# Changing a minibinder against a cupin protein

The target is a cupin type-1 domain-containing protein from Aurantimonadaceae, or possibly one domain of it: MEVETHLFPARDDIPNSSLPLLVLCEAVGAEDATASAMTERFLDHGWQGCWTYTVFDYWHYHADGHEVLGCVGGEAEIGFGGPGGITARMRPGDVVVIPAGVGHRRLSEPPDFAVVGAYPPGQSGTILRAGDRDSADAQKQIAALALPPRDPVTGAQPGCLAAWHG

The starting design is a 73-residue minibinder: RKYRPYELFSKNPHFKAAAEDLKRKYPDIEELQYLLSEENEEYYSLEEIRSILKKAGIKGADLLVNALKSLVQ

Co-folded model of the target and the binder:
């Protein structure tokens, strides 16, 4: 499995991050890409606060946590980095690790698209849109977040997170 | 088992945002607005919530209720 990395500078009112988005295509086999199996995988690797739902169809980011998403149903086109960033299609078994601050949204309208989301210890995914917070306060909160110690897919230290430990 | 919807959806930020998104997308459906409002102190089963969401024509009602079921197990 190869890890794609993408860096997004701050743009408009989306802070983005100096840490890269990590895209892990086919991180798990489709037969293991169920909501329960993906949830257990992330929990076993020290991530927490799991949920299963869709990605919202508006640009949003989190200042209080780094986020992992694993696709467990359907497929959808997802935008990253705000307007002018990249688009990636997520299918069951694909995983993305989203640094706090990186904008994301669903771009397509599939009826059955589902992801499992999770956060590092003590972090969460409060939904922020452009302009919801003082930019300087958001950037300070983002900069203070601890890096997750373990790869959410493999549990390795650092595994795919090597790109975050410069 | 029955839940106060505001409390149920507030159990984590993602479901709180989902409730806000539904209220924004369907502003004229009074039953939905009341269901998800902070003023609603009534308790509902997950199947009652599913029925209200489906009657409102909400796409993804099954996904949402199944996700809430996993949250409370």
């Amino acid at each position: 499995m190869e890890v794609e990395t993408h860096l997004f500078p701050a743009r408009d009112d989306i802070p983005n991050s100096s840490l890269p988005l990590l895209v892990l295509c086919e991180a798990v086999g489709a037969e293991d890409a169920t909501a329960s199996a993906m949830t257990e995988r992330f929990l076993d690797h020290g991530w927490q606060g799991c949920w299963t739902y869709t990605v919202f169809d508006y640009w949003h980011y989190h200042a209080d946590g780094h986020e992992v998403l694993g696709c467990v149903g359907g497929e959808a086109e997802i935008g990253f980095g705000g307007p002018g960033g990249i688009t990636a299609r997520m299918r069951p078994g694909d995983v993305v690790v989203i640094p706090a601050g990186v904008g994301h949204r669903r771009l397509s309208e599939p009826p059955d698209f589902a992801v499992v989301g999770a956060y590092p210890p003590g972090q969460s995914g409060t939904i922020l849109r452009a302009g919801d917070r003082d930019s300087a306060d958001a950037q300070k909160q983002i900069a203070a977040l601890a890096l997750p110690p373990r790869d959410p897919v493999t549990g390795a230290q650092p595994g795919c997170l090597a790109a975050w430990h410069g | 088992r029955k839940y106060r919807p505001y409390e149920l959806f507030s159990k984590n930020p993602h479901f709180k945002a989902a409730a806000e998104d539904l209220k924004r997308k369907y502003p004229d459906i009074e039953e939905l607005q009341y269901l998800l409002s902070e003023e609603n102190e009534e308790y509902y089963s997950l199947e009652e919530i599913r029925s209200i969401l489906k009657k409102a024509g909400i796409k993804g009602a099954d996904l949402l209720v199944n996700a809430l079921k996993s949250l409370v197990q």

The site on the target combines strand residues W51, T52, Y53 and A114 with loops carrying G49, T54, F56, D57, Y58, F113, S124 to I127, and R129. The binder faces it mainly with helices 2 and 5.

Nothing is measured in a lab: the structures are computed, and each effect is judged from the predicted interface. Every round changes binder residues in the reference, the best design so far.

## Round 1: D21->Y, R24->S, L64->K

Binder D21 rests on target F56 near the like-charged D57, while binder R24 lies near target R129 and binder L64 touches target Y53. What follows when all three change?

Predicted affinity is far lower, and the start remains the reference. The binder cannot be placed reliably, so its contacts are unknown. Trading a hydrophobic contact for a charged lysine may contribute.

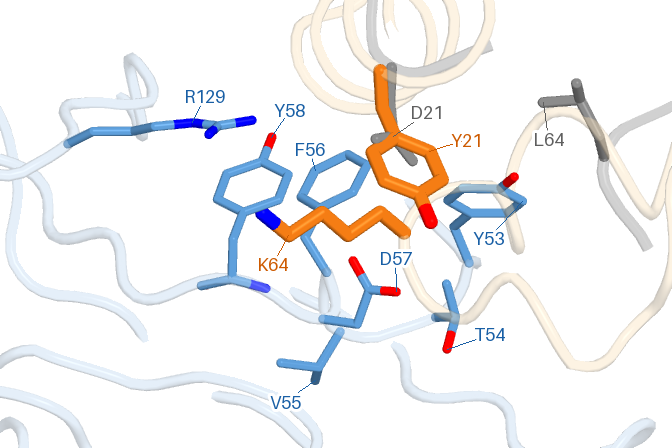
D21->Y and L64->K, overlaid on the earlier pose near target Y53, F56 and D57, with old side chains gray, new ones orange and target residues blue. Dashes in these pictures mark polar contacts in a single prediction; a bond that most other predictions lack is treated as absent in the text.

## Round 2: A18->P

In helix 2, binder A18 sits against target Y53 and F56. How does proline fare there?

The modelled interface deteriorates sharply, leaving no dependable pose. Proline lacks the backbone NH that a helix uses for hydrogen bonding, so it probably distorts helix 2.

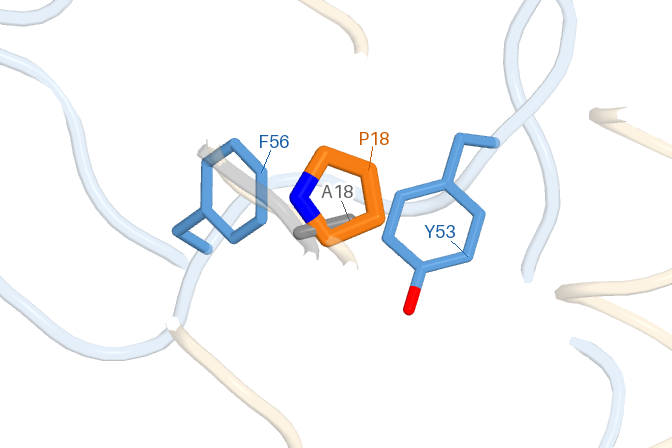
A18->P beside target Y53 and F56.

## Round 3: A17->G, Y26->H

Binder A17 contacts target F56 and I127, whereas binder Y26, in a loop, has no lasting partner on the target. What do glycine and histidine do?

Predicted binding is improved, and both changes enter the reference. G17 only grazes target F56, Y58 and I127, and H26 stays out of contact. Losing a methyl group may let helix 2 settle closer, although neither change is tested alone.

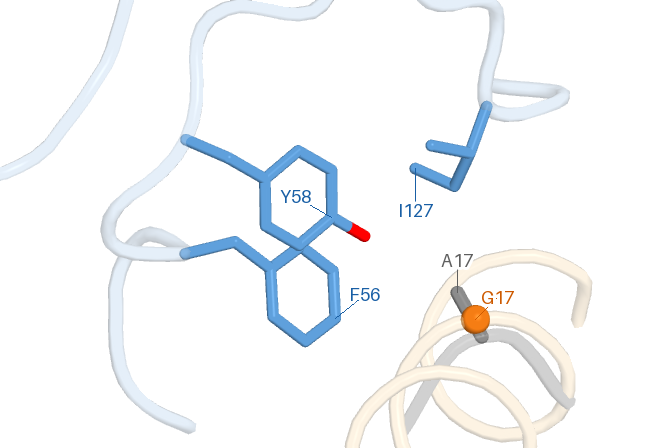
A17->G with target F56, Y58 and I127.

## Round 4: N12->L, H14->M, A18->M

Binder N12 touches target W51, and binder A18 meets target Y53 and F56. Binder H14 lies against all three rings and hydrogen-bonds to the backbone of target T54. How do more hydrophobic replacements compare?

Predicted binding is essentially unchanged, so the reference stays. The pose shifts: L12 meets target G49, M14 contacts target W51, F56, Y119 and I127, and M18 reaches target W51 and Y53. New packing and a hydrogen bond from binder D21 to target Y53 may offset what is lost, including the histidine's bond.

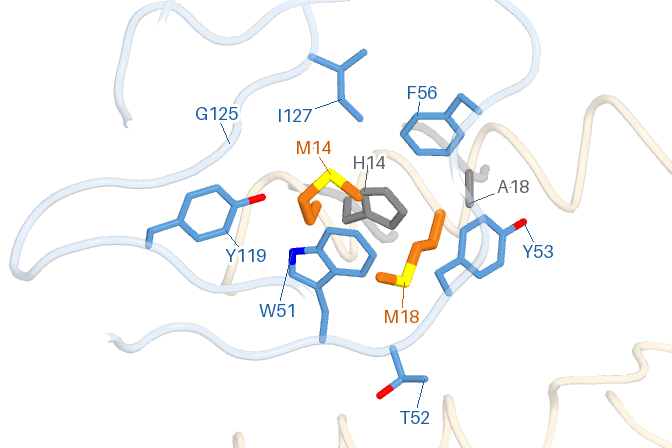
H14->M and A18->M among target W51, Y53, F56, Y119 and I127.

## Round 5: R24->W, G60->E, L63->F

Binder R24 is near the positive charge of target R129, binder G60 makes no consistent contact, and binder L63 leans on target Y53. What is the effect of replacing them?

The modelled interaction gets stronger, making this the reference. W24 lies against target R129, and E60 brushes target Y53. From helix 5, F63 spans target Y53, T54, F113 and A114. The ring's broader reach is a plausible cause, but this round cannot separate the changes.

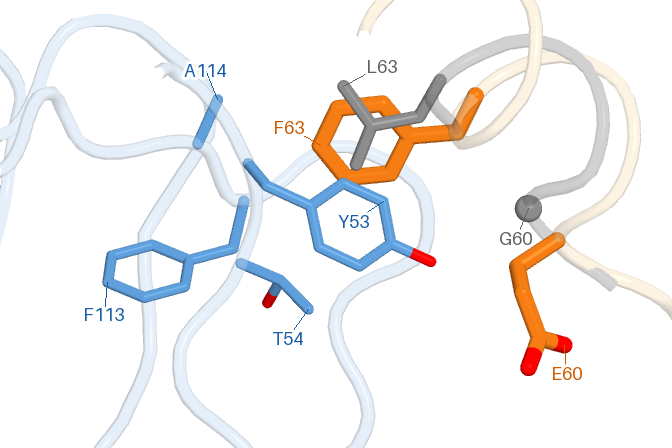
L63->F and G60->E near target Y53, T54, F113 and A114.

## Round 6: W24->R

Binder W24 now rests against target R129. What happens if arginine returns?

Predicted affinity is higher, and R24 joins the reference. It touches target R129 despite their like charges, and binder F63 loses contact with target F113, so the contacts do not explain the gain. The result does suggest that the previous improvement comes from G60->E, L63->F or both.

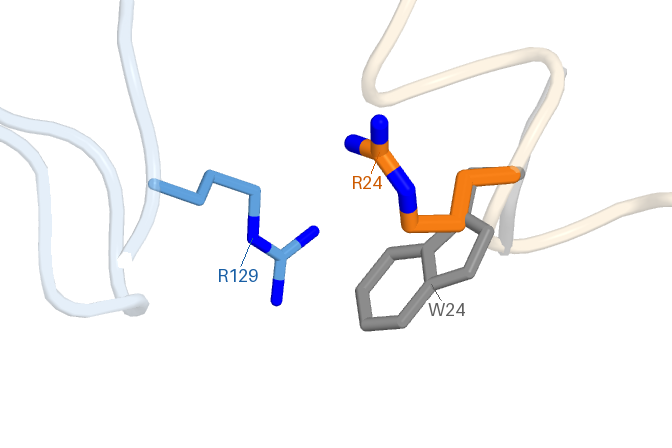
W24->R next to target R129.

## Round 7: P13->Q, H14->W

Binder P13 skims the target loop from S124 to I127, while binder H14 nestles among target W51, Y53 and F56. How does the site respond to glutamine and tryptophan?

There is a large predicted loss, with no trustworthy placement of the binder. Tryptophan may be too bulky for the histidine's niche, or removing proline may alter the start of helix 2.

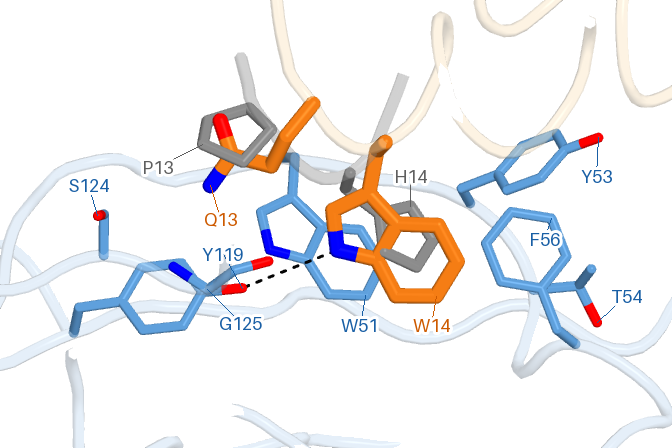
H14->W and P13->Q near target W51, Y53, F56 and S124.

## Round 8: N12->W, H14->W, G17->F

Binder N12 and H14 both touch target W51 and hydrogen-bond to the target backbone, at G49 and T54 respectively. Binder G17 lightly meets target F56, Y58 and I127. What comes of large aromatics at these positions?

Predicted binding is greatly reduced, and the pose becomes uncertain. So much added bulk probably holds helix 2 away from the surface, though no single change can be blamed.

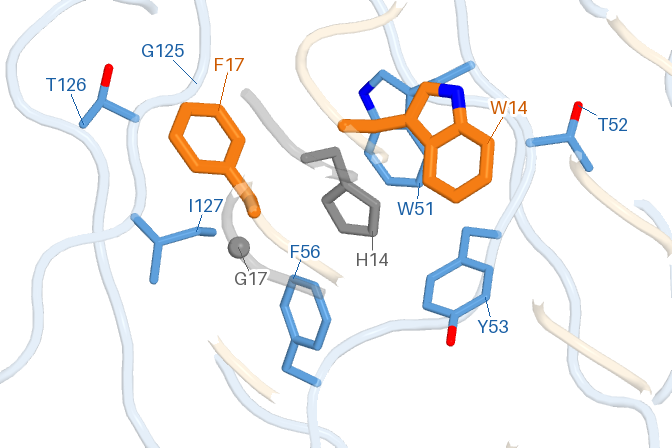
H14->W and G17->F with target W51, Y53, F56 and I127.

## Round 9: H14->F, R24->E, F63->M

Binder H14 bonds to the backbone of target T54, binder R24 touches target R129, and binder F63 covers target Y53, T54 and A114. Which way does this combination move the prediction?

The modelled interaction gets much weaker, even though E24 forms a salt bridge with target R129. F14 keeps the aromatic neighbours but cannot make the hydrogen bond, M63 loses target T54, and binder N12 lets go of target G49 and W51. These losses seem to outweigh the charge pairing.

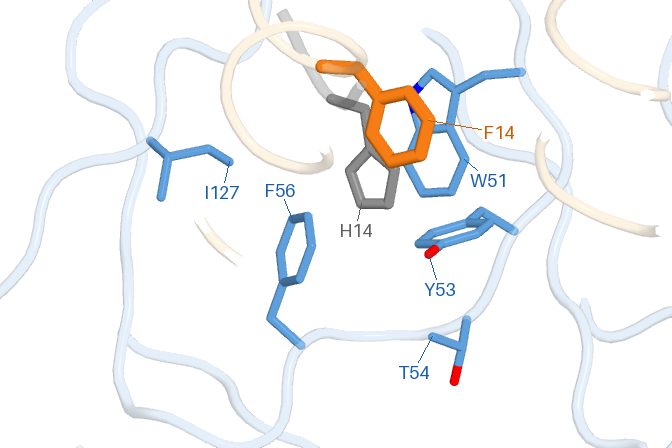
H14->F among target W51, Y53, T54 and F56.

## Round 10: A18->V, D21->H, A67->V

Binder A18 touches target F56, binder D21 rests on target Y58, and binder A67 just reaches target T52 and Y53. What if each grows?

Predicted affinity is much lower, and no reliable pose emerges. Branched valine suits helices less well than alanine and may crowd the interface, but the histidine could also be responsible.

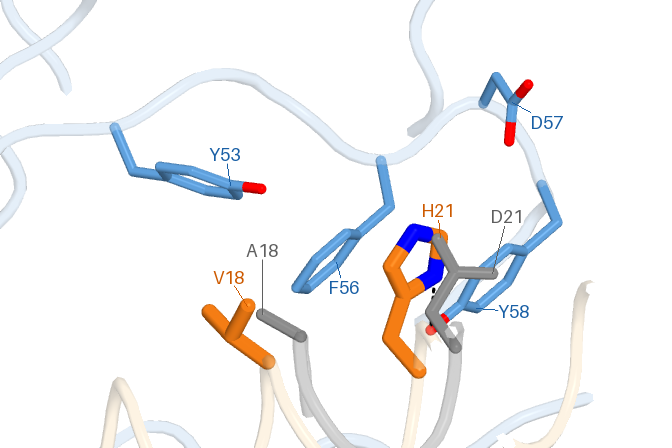
D21->H and A18->V beside target Y53, F56, D57 and Y58.

## Round 11: H14->V, D21->M, A67->S

Binder H14 contacts target W51, Y53, T54 and F56. Binder D21 touches target Y58, and binder A67 grazes target T52 and Y53. How do valine, methionine and serine perform?

The modelled interface deteriorates badly. M21 still meets target Y58, and S67 adds a hydrogen bond to the backbone of target T52, but V14 loses target Y53 and the bond to T54. A short, nonpolar residue at 14 is one likely cost.

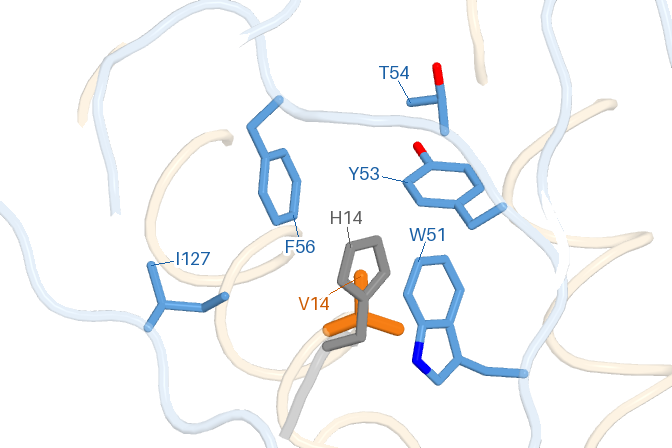
H14->V with target W51, Y53, T54 and F56.

## Round 12: L46->F, L53->M, F63->L

Binder L46 and L53, in helix 4, make no persistent target contact, while binder F63 lies across target Y53, T54 and A114. What results from changing them together?

The result is a large predicted loss. L63 keeps target Y53 and T54 but misses A114, and F46 and M53 remain out of contact. The shorter reach may matter, as may disturbed packing within the binder.

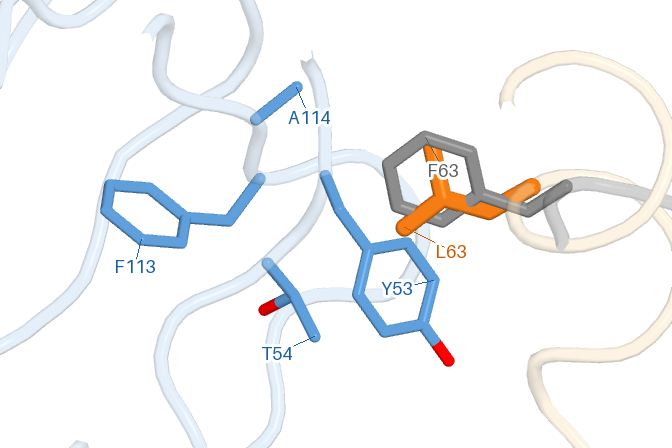
F63->L near target Y53, T54, F113 and A114.

## Round 13: P13->N, G17->L, R24->W

Binder P13 brushes target S124 to I127, binder G17 skims target F56, Y58 and I127, and binder R24 meets target R129. How does the design take these replacements?

Predicted binding is severely reduced, and the binder finds no convincing position. Tryptophan at 24 is already known to be less favorable, yet it allows a pose in round 5. That points toward crowding by leucine or the loss of proline.

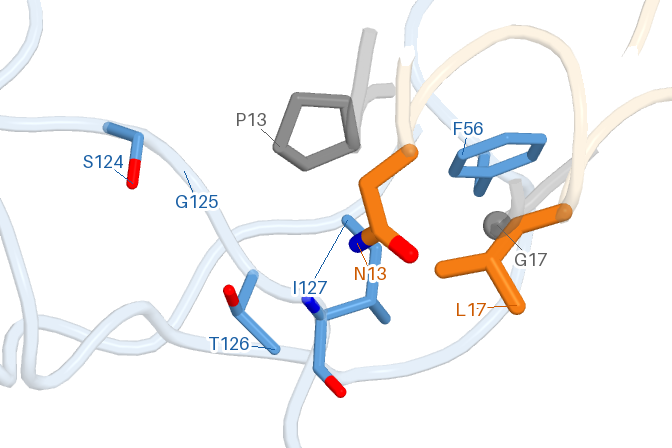
P13->N and G17->L beside target F56 and S124 to I127.

## Round 14: F63->Q

The ring of binder F63 contacts target Y53, T54 and A114. What does a polar amide do in its place?

Predicted affinity is about the same, and the reference keeps F63. Q63 still lies against target Y53 and hydrogen-bonds to the backbone of target F113, which plausibly compensates for the reduced packing.

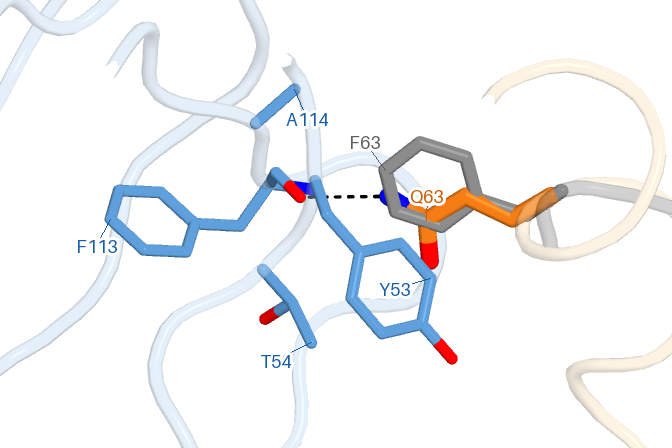
F63->Q with target Y53, T54, F113 and A114.

## Round 15: D21->W

Binder D21 touches target Y58 and sits near the negative charge of target D57. How does an uncharged aromatic compare?

The modelled interaction becomes far weaker. W21 still contacts target Y58 and the like-charge pairing is gone, so the contacts offer no explanation. Tryptophan may simply be too large here.

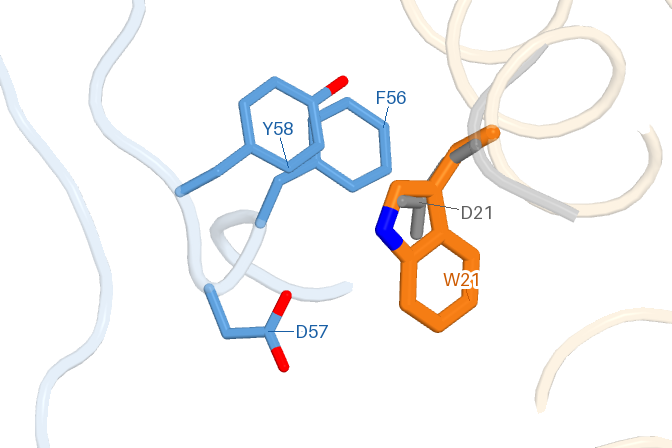
D21->W beside target F56, D57 and Y58.

## Round 16: H14->Y, F63->L

Binder H14 sits among target W51, Y53 and F56 and bonds to the backbone of T54, while binder F63 touches target Y53, T54 and A114. What do tyrosine and leucine bring?

They bring a steep predicted loss. Y14 keeps the histidine's contacts, hydrogen bond included, and adds target I127, while L63 again misses target A114. Leucine is suspect because it also appears in round 12, but tyrosine's size may contribute.

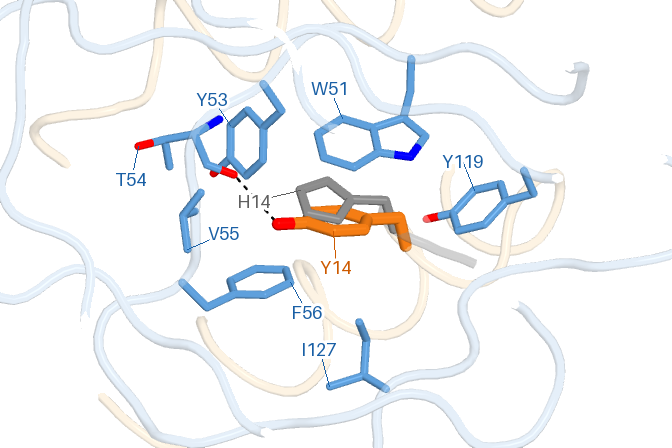
H14->Y among target W51, Y53, T54, F56 and I127.

## Round 17: F63->P, A67->F

In helix 5, binder F63 covers target Y53, T54 and A114, and binder A67 lightly touches target T52 and Y53. What happens when the ring moves one turn along and proline takes its place?

Predicted affinity is far lower, with no credible pose. Proline may disturb the helix, and position 67 may lack room for a ring.

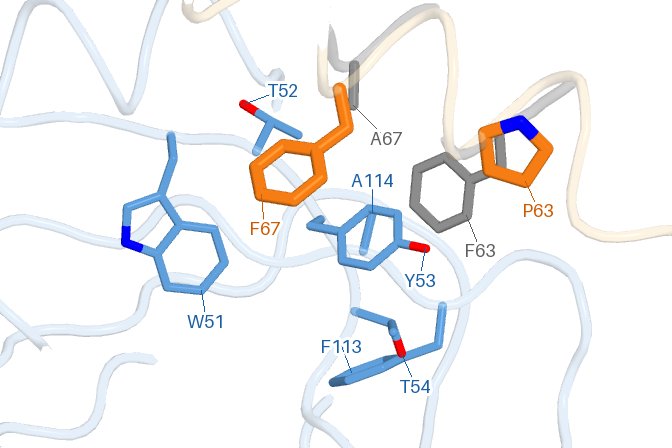
F63->P and A67->F near target T52, Y53, T54 and A114.

## The resulting design

The best design overall is the reference from round 6: RKYRPYELFSKNPHFKGAAEDLKRKHPDIEELQYLLSEENEEYYSLEEIRSILKKAGIKEADFLVNALKSLVQ

It carries A17->G, Y26->H, G60->E and L63->F, and its predicted binding is greatly improved over the start, with a confidently modelled interface.

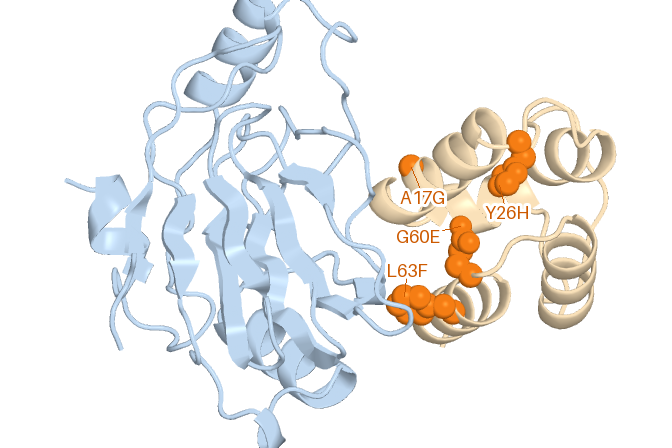
The whole final complex, with the target pale blue, the binder pale orange and side chains that differ from the start as orange spheres.

## What this target wants from a binder

The predictions favor a close fit against target W51, Y53 and F56, supported by hydrogen bonds to the target backbone. Binder H14 supplies both kinds of contact, as does binder N12. Methionine at 14 is tolerated alongside other changes in a shifted pose, whereas every variant with tryptophan, phenylalanine, tyrosine or valine there fares much worse, though none isolates that change. Binder F15, A18 and L64 add hydrophobic packing.

At binder position 63, the predictions favor a side chain that touches target Y53 and extends to F113 or A114, with phenylalanine and glutamine about equal. Along helix 2, they favor small residues at 17 and 18, aspartate over tryptophan at 21, and arginine over tryptophan at 24. Binder K25 provides a salt bridge to target D57, though its contribution is untested.

They argue against proline at 18 and, less directly, against bulk at 17 or 67. Nearby like charges are not reason enough to replace a residue, and a new salt bridge or hydrogen bond may not repay contacts lost around the target's aromatic rings.